# Redesigning a minibinder against a pyridoxamine 5'-phosphate oxidase family protein

The starting design was a helical minibinder of 76 residues, set against a pyridoxamine 5'-phosphate oxidase family protein from Chloroflexota. All structures and binding effects described here were computed, not measured.

Target sequence: MLNSTQLSRQNNLVPQPGRPHIPDYGIPASIEGTLPWNHVEERMTKARNYWVGTVGPEGRPHVVPTWGVWVEGTLYFGGGPDTRWSRNLAANPHVAVHLESGDDVVILEGTVGRITDPTQPIVTRIDDAYEAKYQMRHGVPFWVLRPRVAFAWSRFPDNATRWRFEAVE

Starting design: MSELYELAKRFGRKPINQMTEEELEEFVDEAEEIIRANGLNPDDGPDEEKLVAKYGANAVDYFLAAKHRLKELRAQ

Computed backbone of the complex, before any changes:
């Protein structure tokens, strides 16, 4: 039986790359030429802004560029309770995050969790990353992205890549 | 770089949850003065597109998170 740390890492391990299902767009069927996961990690680390899509009342979409940090394979972004995207996420945790470029694309879709306990060891590392990038520390609460699926490409359609993450029951 | 962001940087060397009530009061008071001086209402909250358009989502998040924390401390 895996311990809780090993189980968490195994449940969050990046699956093998595949292809997006977009018929008639010339996407190769073979996994040859797909991107490595490090392609996503480099771009998530370097980005200053993260475009966050949330679902409001009556299914209304809301999109805003936020700050965030990529720490130990995971995106964290500000989670003050009174912003519109935080209120949306509190009611409906489904989220889409994409980076700046429509030509060199990274998209993550999934749900969010929330970190409110300032004593969790990850909080210091999140704030260290915030300070390095933005010259300030935020502190809890943070939203944490739990991806269900990710997409990336830099030469569409040839290297269009999809990663599907296993659901944790 | 917005004036609200520059103010947040002066206070943001420590996480919001480690700021004292006095530090939070000082930050919130100065932030609200900036917002009012630009003809905006600081009480329009996170759904107020004008604040986000003027200062960016991150500065508005930080301001509202600090204001929320101050309310928590005052309620103790």
């Amino acid at each position: 039986m895996l311990n809780s740390t090993q189980l968490s890492r195994q449940n969050n391990l990046v699956p093998q790359p595949g292809r997006p299902h977009i018929p008639d767009y010339g996407i190769p069927a073979s996994i040859e030429g797909t991107l490595p996961w490090n392609h996503v990690e480099e771009r998530m680390t370097k980005a200053r802004n993260y475009w966050v899509g949330t679902v409001g009342p009556e299914g209304r979409p809301h999109v805003v560029p936020t700050w965030g940090v990529w720490v130990e394979g995971t995106l964290y972004f500000g989670g003050g309770p009174d912003t519109r995207w935080s209120r949306n996420l509190a009611a409906n945790p489904h989220v889409a995050v994409h980076l700046e470029s429509g030509d060199d694309v990274v998209i993550l879709e999934g749900t969010v969790g929330r970190i409110t306990d300032p004593t969790q060891p990850i909080v210091t590392r999140i704030d260290d990353a915030y300070e390095a990038k933005y010259q300030m520390r935020h502190g809890v609460p943070f939203w944490v992205l739990r991806p269900r699926v990710a997409f990336a490409w830099s030469r569409f359609p040839d290297n269009a890549t999809r990663w599907r993450f296993e659901a944790v029951e | 770089m917005s004036e609200l962001y520059e103010l947040a940087k002066r206070f943001g060397r420590k996480p919001i949850n480690q700021m004292t009530e006095e530090e939070l009061e000082e930050f919130v008071d100065e932030a609200e003065e900036i917002i009012r001086a630009n003809g905006l209402n600081p009480d329009d909250g996170p759904d107020e597109e004008k604040l986000v358009a003027k200062y960016g989502a991150n500065a508005v998040d930080y301001f509202l998170a600090a204001k929320h924390r101050l309310k928590e401390l005052r309620a103790q």

The binder laid its fourth helix along the target. From that helix, Ala57 rested on target Trp85, Asn58 on Trp67, Tyr62 on Met136, and Leu64 on Asp82 and Thr83, while Asp61 and His68 met the target loop around Pro81. Tyr5, in the binder's first helix, also leaned on target Trp67, and the binder loop that followed ran beside target Arg137 and His138.

Each candidate carried substitutions in the binder and was compared with the working design, meaning the best design up to that point.

## 1. Arginine in place of His68

With arginine in place of His68, predicted binding was weaker than in the working design. The histidine, on the fourth helix, had rested against target Pro81 and hydrogen-bonded to Asp82. Arginine kept the proline contact and formed a salt bridge with Asp82. Elsewhere, however, binder Ile16 lost its backbone hydrogen bond to target His138, and binder Pro15 shifted from target Arg137 to Gly139. These distant changes may have outweighed the new charge pair.

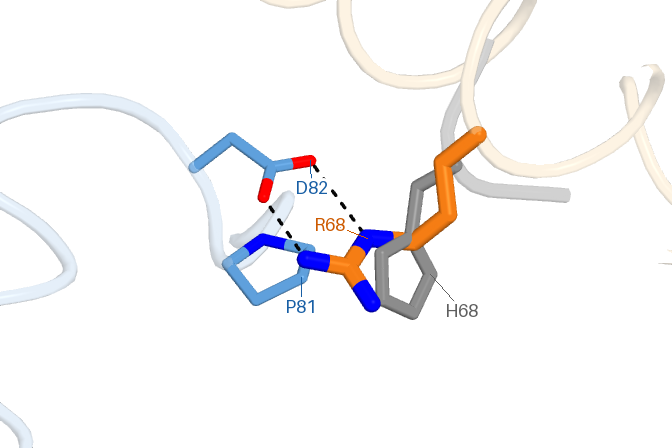
Arginine in place of His68 beside target Pro81 and Asp82, with the old side chain gray, the new one orange and the target residues blue. Only one of the repeated predictions is pictured each time, with dashes for its possible hydrogen bonds; the text goes by what most predictions agree on, which may be fewer bonds.

## 2. Valine in place of Pro15

For the candidate with valine in place of Pro15, computed affinity declined sharply. The proline had sat against target Arg137, whereas the valine variant could not be placed reliably on the target. Proline restricts the backbone, and exchanging it for a branched side chain may have disturbed the shape or fit of this binder loop.

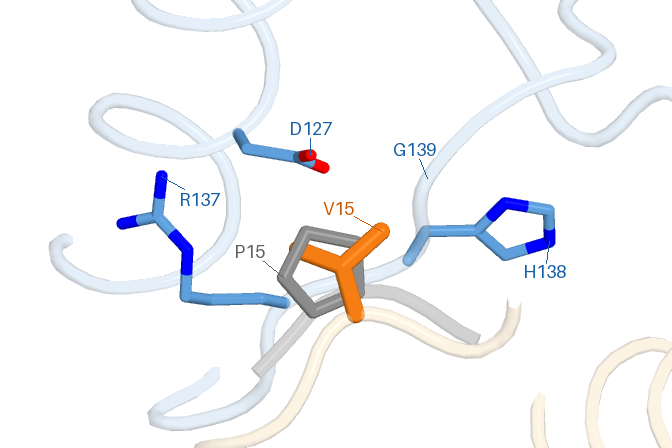
Valine in place of Pro15, with target Asp127, Arg137, His138 and Gly139.

## 3. Isoleucine in place of Ala57

Isoleucine in place of Ala57 was, by prediction, a probable impairment. Alanine had set its methyl group, on the fourth helix, against the ring of target Trp85. No dependable binding arrangement emerged for isoleucine, so crowding by the larger side chain was only a plausible explanation.

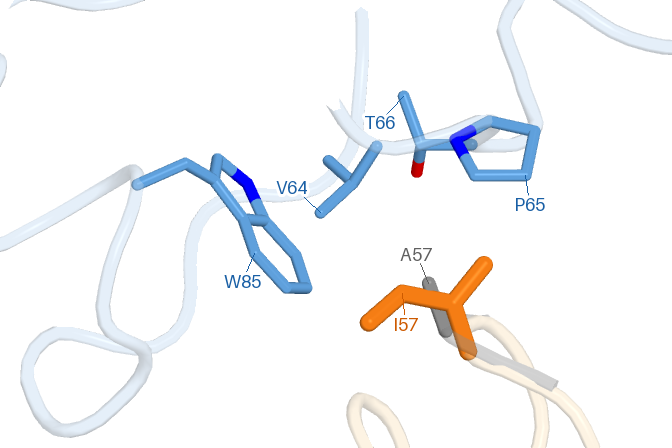
Isoleucine in place of Ala57, with target Val64, Pro65, Thr66 and Trp85.

## 4. Isoleucine in place of Asn58

Isoleucine in place of Asn58 seemed highly unfavorable to predicted binding. The asparagine, also on the fourth helix, had lain against target Trp67, and the variant's position on the target was uncertain. An aromatic neighbor does not guarantee that a hydrophobic residue will fit, and this site may have needed a polar group or less bulk near the backbone.

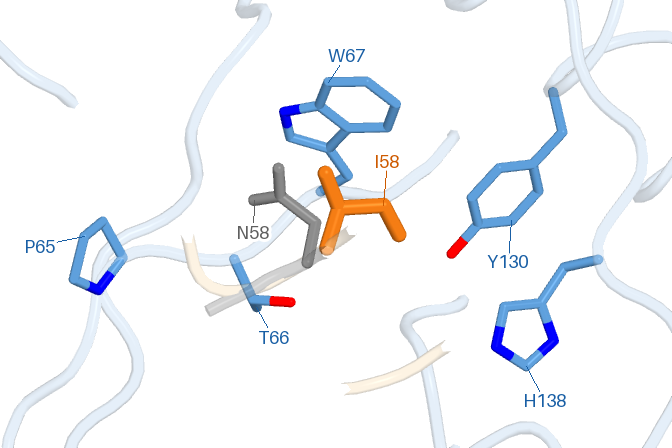
Isoleucine in place of Asn58, with target Pro65, Thr66, Trp67, Tyr130 and His138.

## 5. Alanine in place of Pro15

Alanine in place of Pro15 made for an essentially unchanged binder in the predictions. Where proline had pressed on target Arg137, alanine only grazed it, along with Asp127, His138 and Gly139. Binder Tyr5 also lost its hydrogen bond to the backbone of target Tyr134. That alanine was tolerated suggested valine's trouble lay in its branched shape more than in the loss of the ring. The working design kept proline.

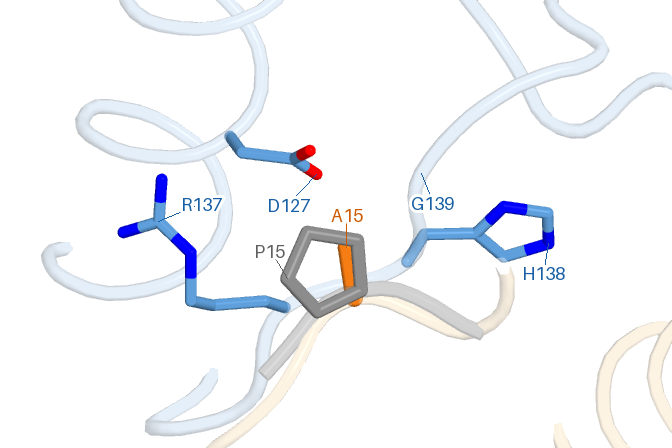
Alanine in place of Pro15, with target Asp127, Arg137, His138 and Gly139.

## 6. Serine, glutamate and threonine at positions 46, 47 and 61

The candidate with serine in place of Pro46, glutamate in place of Asp47 and threonine in place of Asp61 was a worse predicted binder than the working design. Positions 46 and 47 lay in a loop without lasting target contact. Asp61 had fitted against target Thr83 and Trp85 and hydrogen-bonded to His138 and the backbone of Gly80. Its loss was the natural suspect, but the substitutions came together and yielded no trustworthy complex.

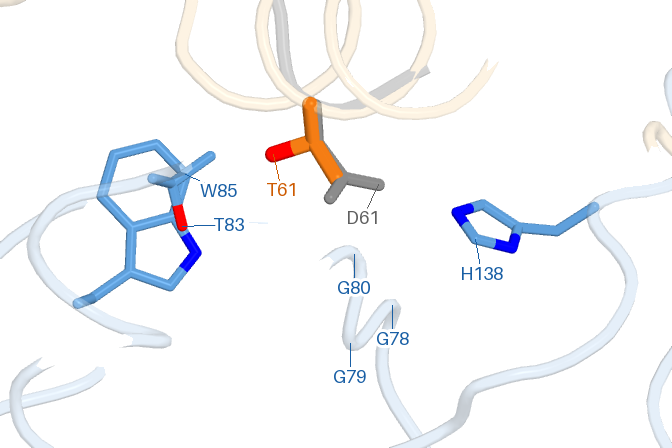
Threonine in place of Asp61, with target Gly78 to Gly80, Thr83, Trp85 and His138.

## 7. Tyrosine in place of His68

With tyrosine in place of His68, the modelled association was weaker than in the working design. Tyrosine still lay against target Pro81, as aromatic rings often do, but lacked histidine's hydrogen bond to Asp82. Covering the proline was apparently not enough without a partner for the neighboring carboxylate.

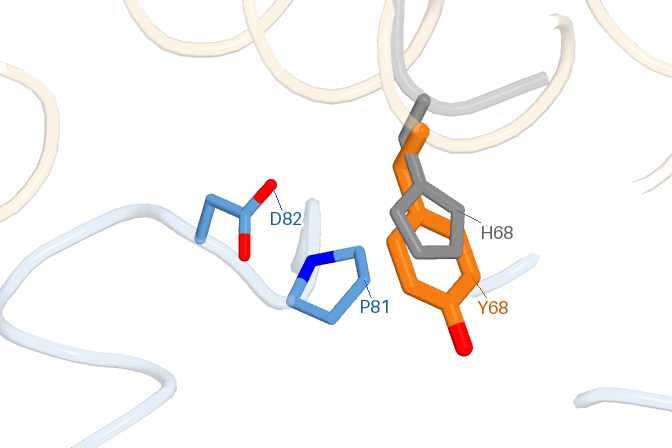
Tyrosine in place of His68, with target Pro81 and Asp82.

## 8. Tyrosine in place of Arg13

For tyrosine in place of Arg13, predicted affinity fell steeply. This binder loop arginine had only brushed target Arg137, and the variant found no well-defined seat on the target. So light an original contact did not explain so large a loss.

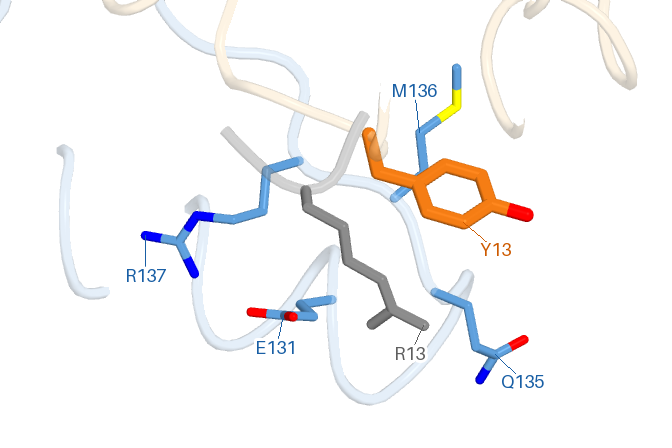
Tyrosine in place of Arg13, with target Glu131, Gln135, Met136 and Arg137.

## 9. Aspartate, glutamine and serine at positions 46, 61 and 68

Aspartate in place of Pro46, glutamine in place of Asp61 and serine in place of His68 were together computed to be a probable impairment, and a large one. Pro46 had no consistent target partner, but Asp61 and His68 had hydrogen-bonded to the target loop spanning Gly80 to Asp82. Replacing them may have released that loop, although no reliable complex emerged and no single substitution could be blamed.

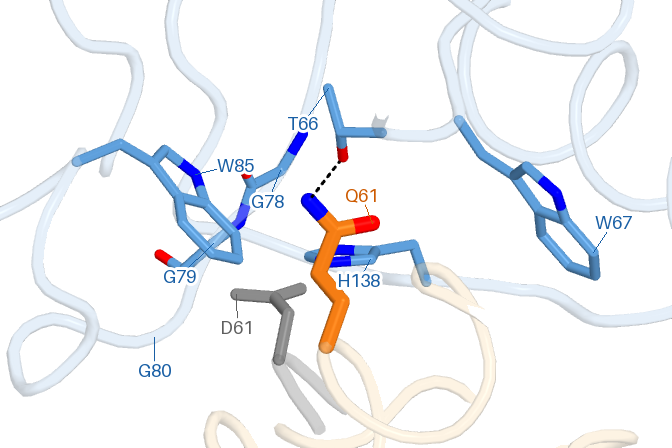
Glutamine in place of Asp61, with target Thr66, Trp67, Gly78 to Gly80, Trp85 and His138.

## 10. Asparagine, aspartate and arginine at positions 13, 58 and 65

Asparagine in place of Arg13, aspartate in place of Asn58 and arginine in place of Ala65 seemed jointly favorable to predicted binding. All three entered the working design.

Binder Asp58 kept the contact with target Trp67, added Thr66 and hydrogen-bonded to the Trp67 backbone, a role that suits a carboxylate. Farther along the fourth helix, Ala65 had scarcely reached target Gly80 and His138. The longer arginine lay against both and hydrogen-bonded to the backbone and side chain of His138. Binder Asn13 only skimmed target Glu131 and Arg137.

Elsewhere, binder Lys9 gained contact with target Met136 and binder Asp61 with Gly79, while binder Ile16 and Asp61 lost their hydrogen bonds to His138. The new bonds from positions 58 and 65 offered a plausible reason for the gain, but none of the substitutions was tested alone.

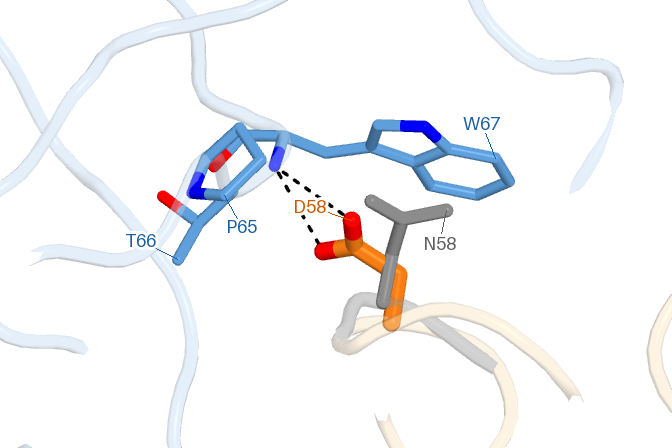
Aspartate in place of Asn58, with target Pro65, Thr66 and Trp67.

## 11. Arginine in place of Glu48

Arginine in place of Glu48 made for a much worse predicted binder. In the working design, this glutamate on the third helix formed a salt bridge with target Arg87. The variant had no convincing placement, perhaps because reversing the charge turned attraction into repulsion.

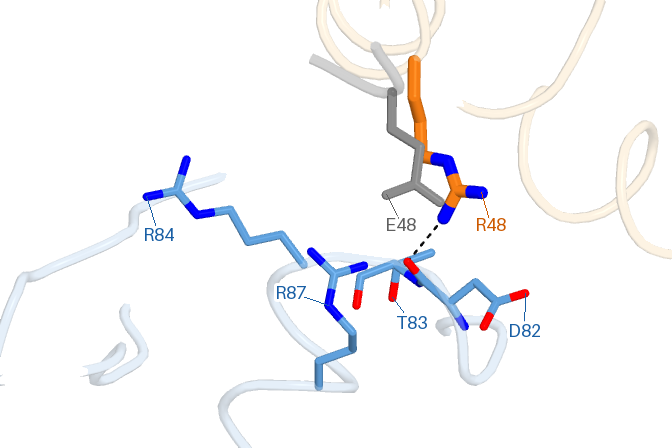
Arginine in place of Glu48, with target Asp82, Thr83, Arg84 and Arg87.

## 12. Glutamine in place of Glu48

The candidate with glutamine in place of Glu48 was expected to bind far worse than the working design. Its position on the target was likewise unresolved. Glutamine has nearly the shape of glutamate but cannot form a salt bridge with target Arg87, which suggested that the negative charge itself mattered.

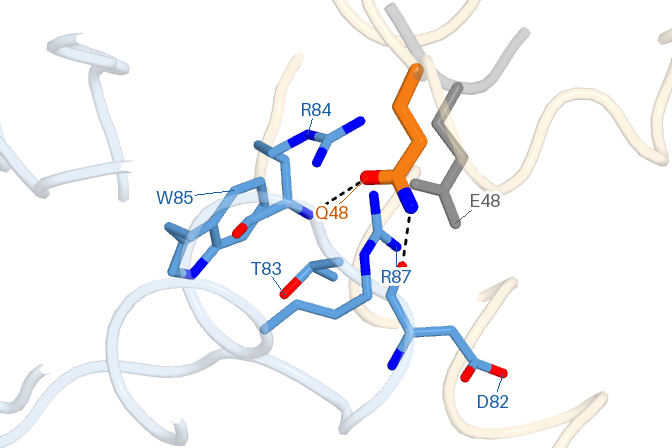
Glutamine in place of Glu48, with target Asp82 to Trp85 and Arg87.

## 13. Aspartate, methionine and glutamine at positions 8, 17 and 48

With aspartate in place of Ala8, methionine in place of Asn17 and glutamine in place of Glu48, computed binding was weaker than in the working design. Position 8, on the first helix, stayed against target Met136, and loop position 17 traded a faint contact with target Pro118 for one with Val140. Binder Gln48 touched target Thr83 and hydrogen-bonded to the backbones of Asp82 and Arg84, apparently without making up for the lost salt bridge. The contacts did not reveal why the setback was smaller than with glutamine alone.

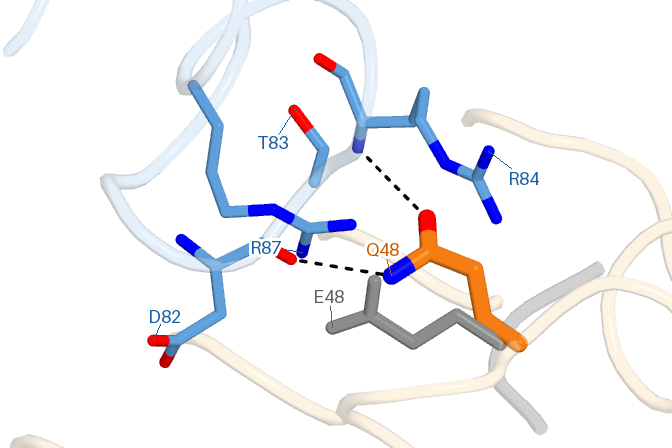
Glutamine in place of Glu48, with target Asp82, Thr83, Arg84 and Arg87.

## 14. Isoleucine in place of Arg65

For isoleucine in place of Arg65, modelled affinity dropped greatly. Arginine had reached target Gly80 and hydrogen-bonded to His138, whereas isoleucine's shorter side chain cannot form hydrogen bonds. Although the variant's binding geometry was uncertain, the result supported an important role for Arg65 in the working design.

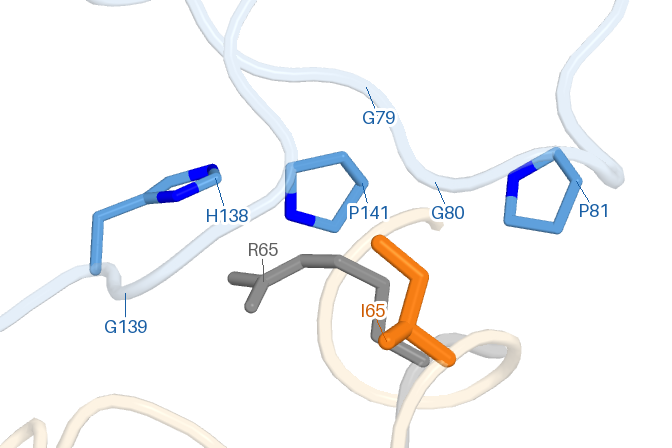
Isoleucine in place of Arg65, laid onto the earlier design's pose, with target Gly79 to Pro81, His138, Gly139 and Pro141.

## 15. Arginine in place of His68

Arginine in place of His68, made in the current working design, was a probable improvement in predicted binding and was carried forward. By now the histidine only rested on target Pro81, without its hydrogen bond to Asp82. Arginine kept that contact and added a salt bridge to Asp82, with no losses elsewhere. In the first candidate, the same substitution had replaced an existing hydrogen bond and cost loop contacts, which may explain the opposite outcomes. A substitution's value can depend on the design around it.

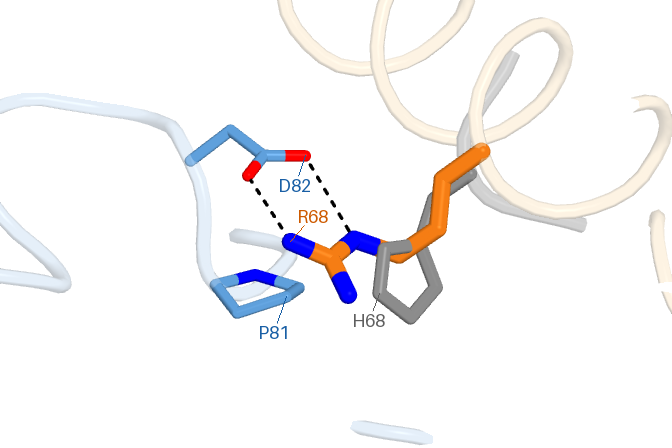
Arginine in place of His68, with target Pro81 and Asp82.

## 16. Proline in place of Ala57

Proline in place of Ala57 appeared unfavorable to computed binding. It kept alanine's contact with target Trp85 and added Val64, so the contacts alone did not explain the decline. Proline may have strained the helix, or, like isoleucine, it may have been too bulky for the site.

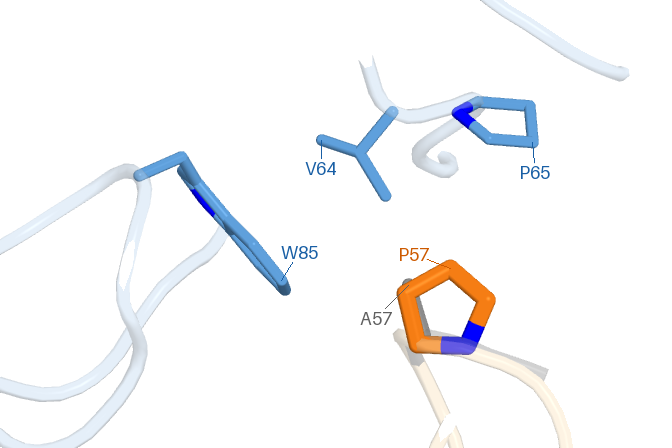
Proline in place of Ala57, with target Val64, Pro65 and Trp85.

## 17. Proline in place of Asp61

Proline in place of Asp61 made for a far poorer binder in the predictions. The aspartate had nestled among target Gly79, Thr83 and Trp85 and hydrogen-bonded to the Gly80 backbone. The variant gave no credible complex. Proline removes the carboxylate and also tends to break helices, so either effect could have been responsible.

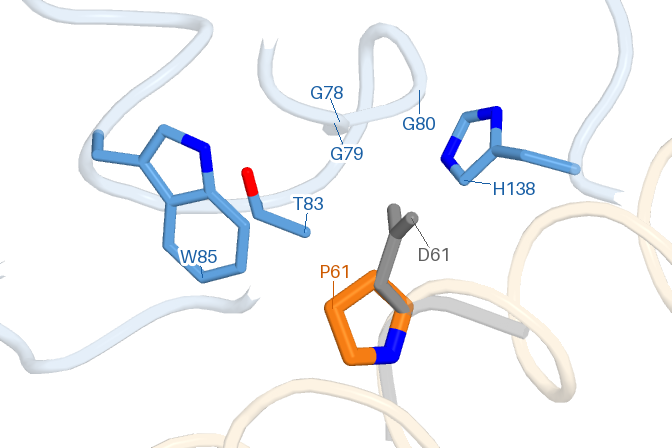
Proline in place of Asp61, laid onto the earlier design's pose, with target Gly78 to Gly80, Thr83, Trp85 and His138.

## 18. Glutamate in place of Ala59

The candidate with glutamate in place of Ala59 was a better predicted binder than the working design, and the substitution was kept. Alanine, on the fourth helix, had made no persistent target contact, and glutamate only grazed target Trp67. Meanwhile, binder Asn13 settled against target Gln135. The benefit may have been indirect, since the glutamate's own contact hardly accounted for it.

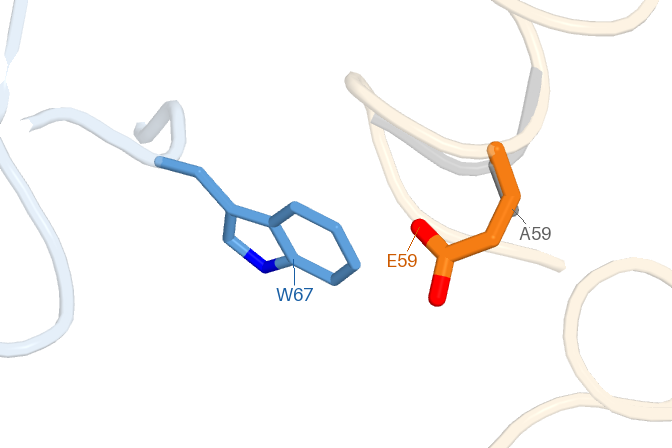
Glutamate in place of Ala59, with target Trp67.

## The final design and what the target wants

Candidate 18 was the best design overall, with far better predicted binding than the start and a confidently modelled interface. It carried asparagine in place of Arg13, aspartate in place of Asn58, glutamate in place of Ala59, and arginine in place of both Ala65 and His68.

Final design: MSELYELAKRFGNKPINQMTEEELEEFVDEAEEIIRANGLNPDDGPDEEKLVAKYGADEVDYFLRAKRRLKELRAQ

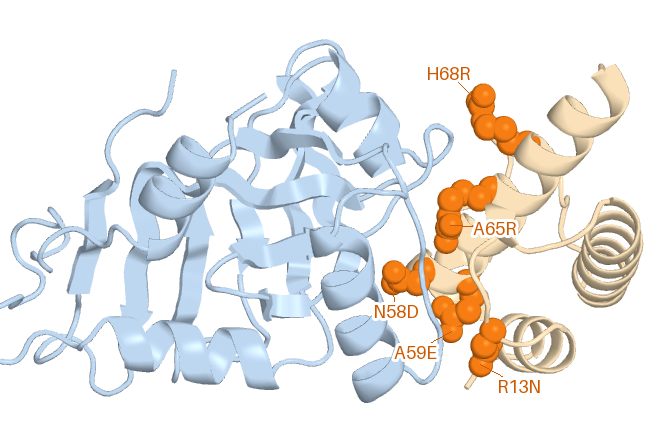
The whole final complex, with the target pale blue, the binder pale orange and the side chains that differ from the start as orange spheres.

The predictions favored an interface built on the binder's fourth helix: a small alanine at 57 against target Trp85, aspartates at 58 and 61 bonding to the backbones of target Trp67 and Gly80, and a long hydrogen-bond donor, arginine, at 65 for target His138. They also favored complementary charges, with glutamate at 48 facing target Arg87 and, once positions 13, 58 and 65 had changed, arginine at 68 facing target Asp82. Glutamate at 59 helped for less evident reasons.

Alongside these, the binder's aromatic Tyr5 and Tyr62, never varied, covered target Met136. In the binder loop, Asn13 ended up hydrogen-bonded to the backbones of target Gln135 and Arg137, and position 15 accepted proline or alanine.

The predictions argued against valine at 15, tyrosine at 13 or 68, isoleucine at 57, 58 or 65, proline at 57 or 61, and removing the negative charge at 48.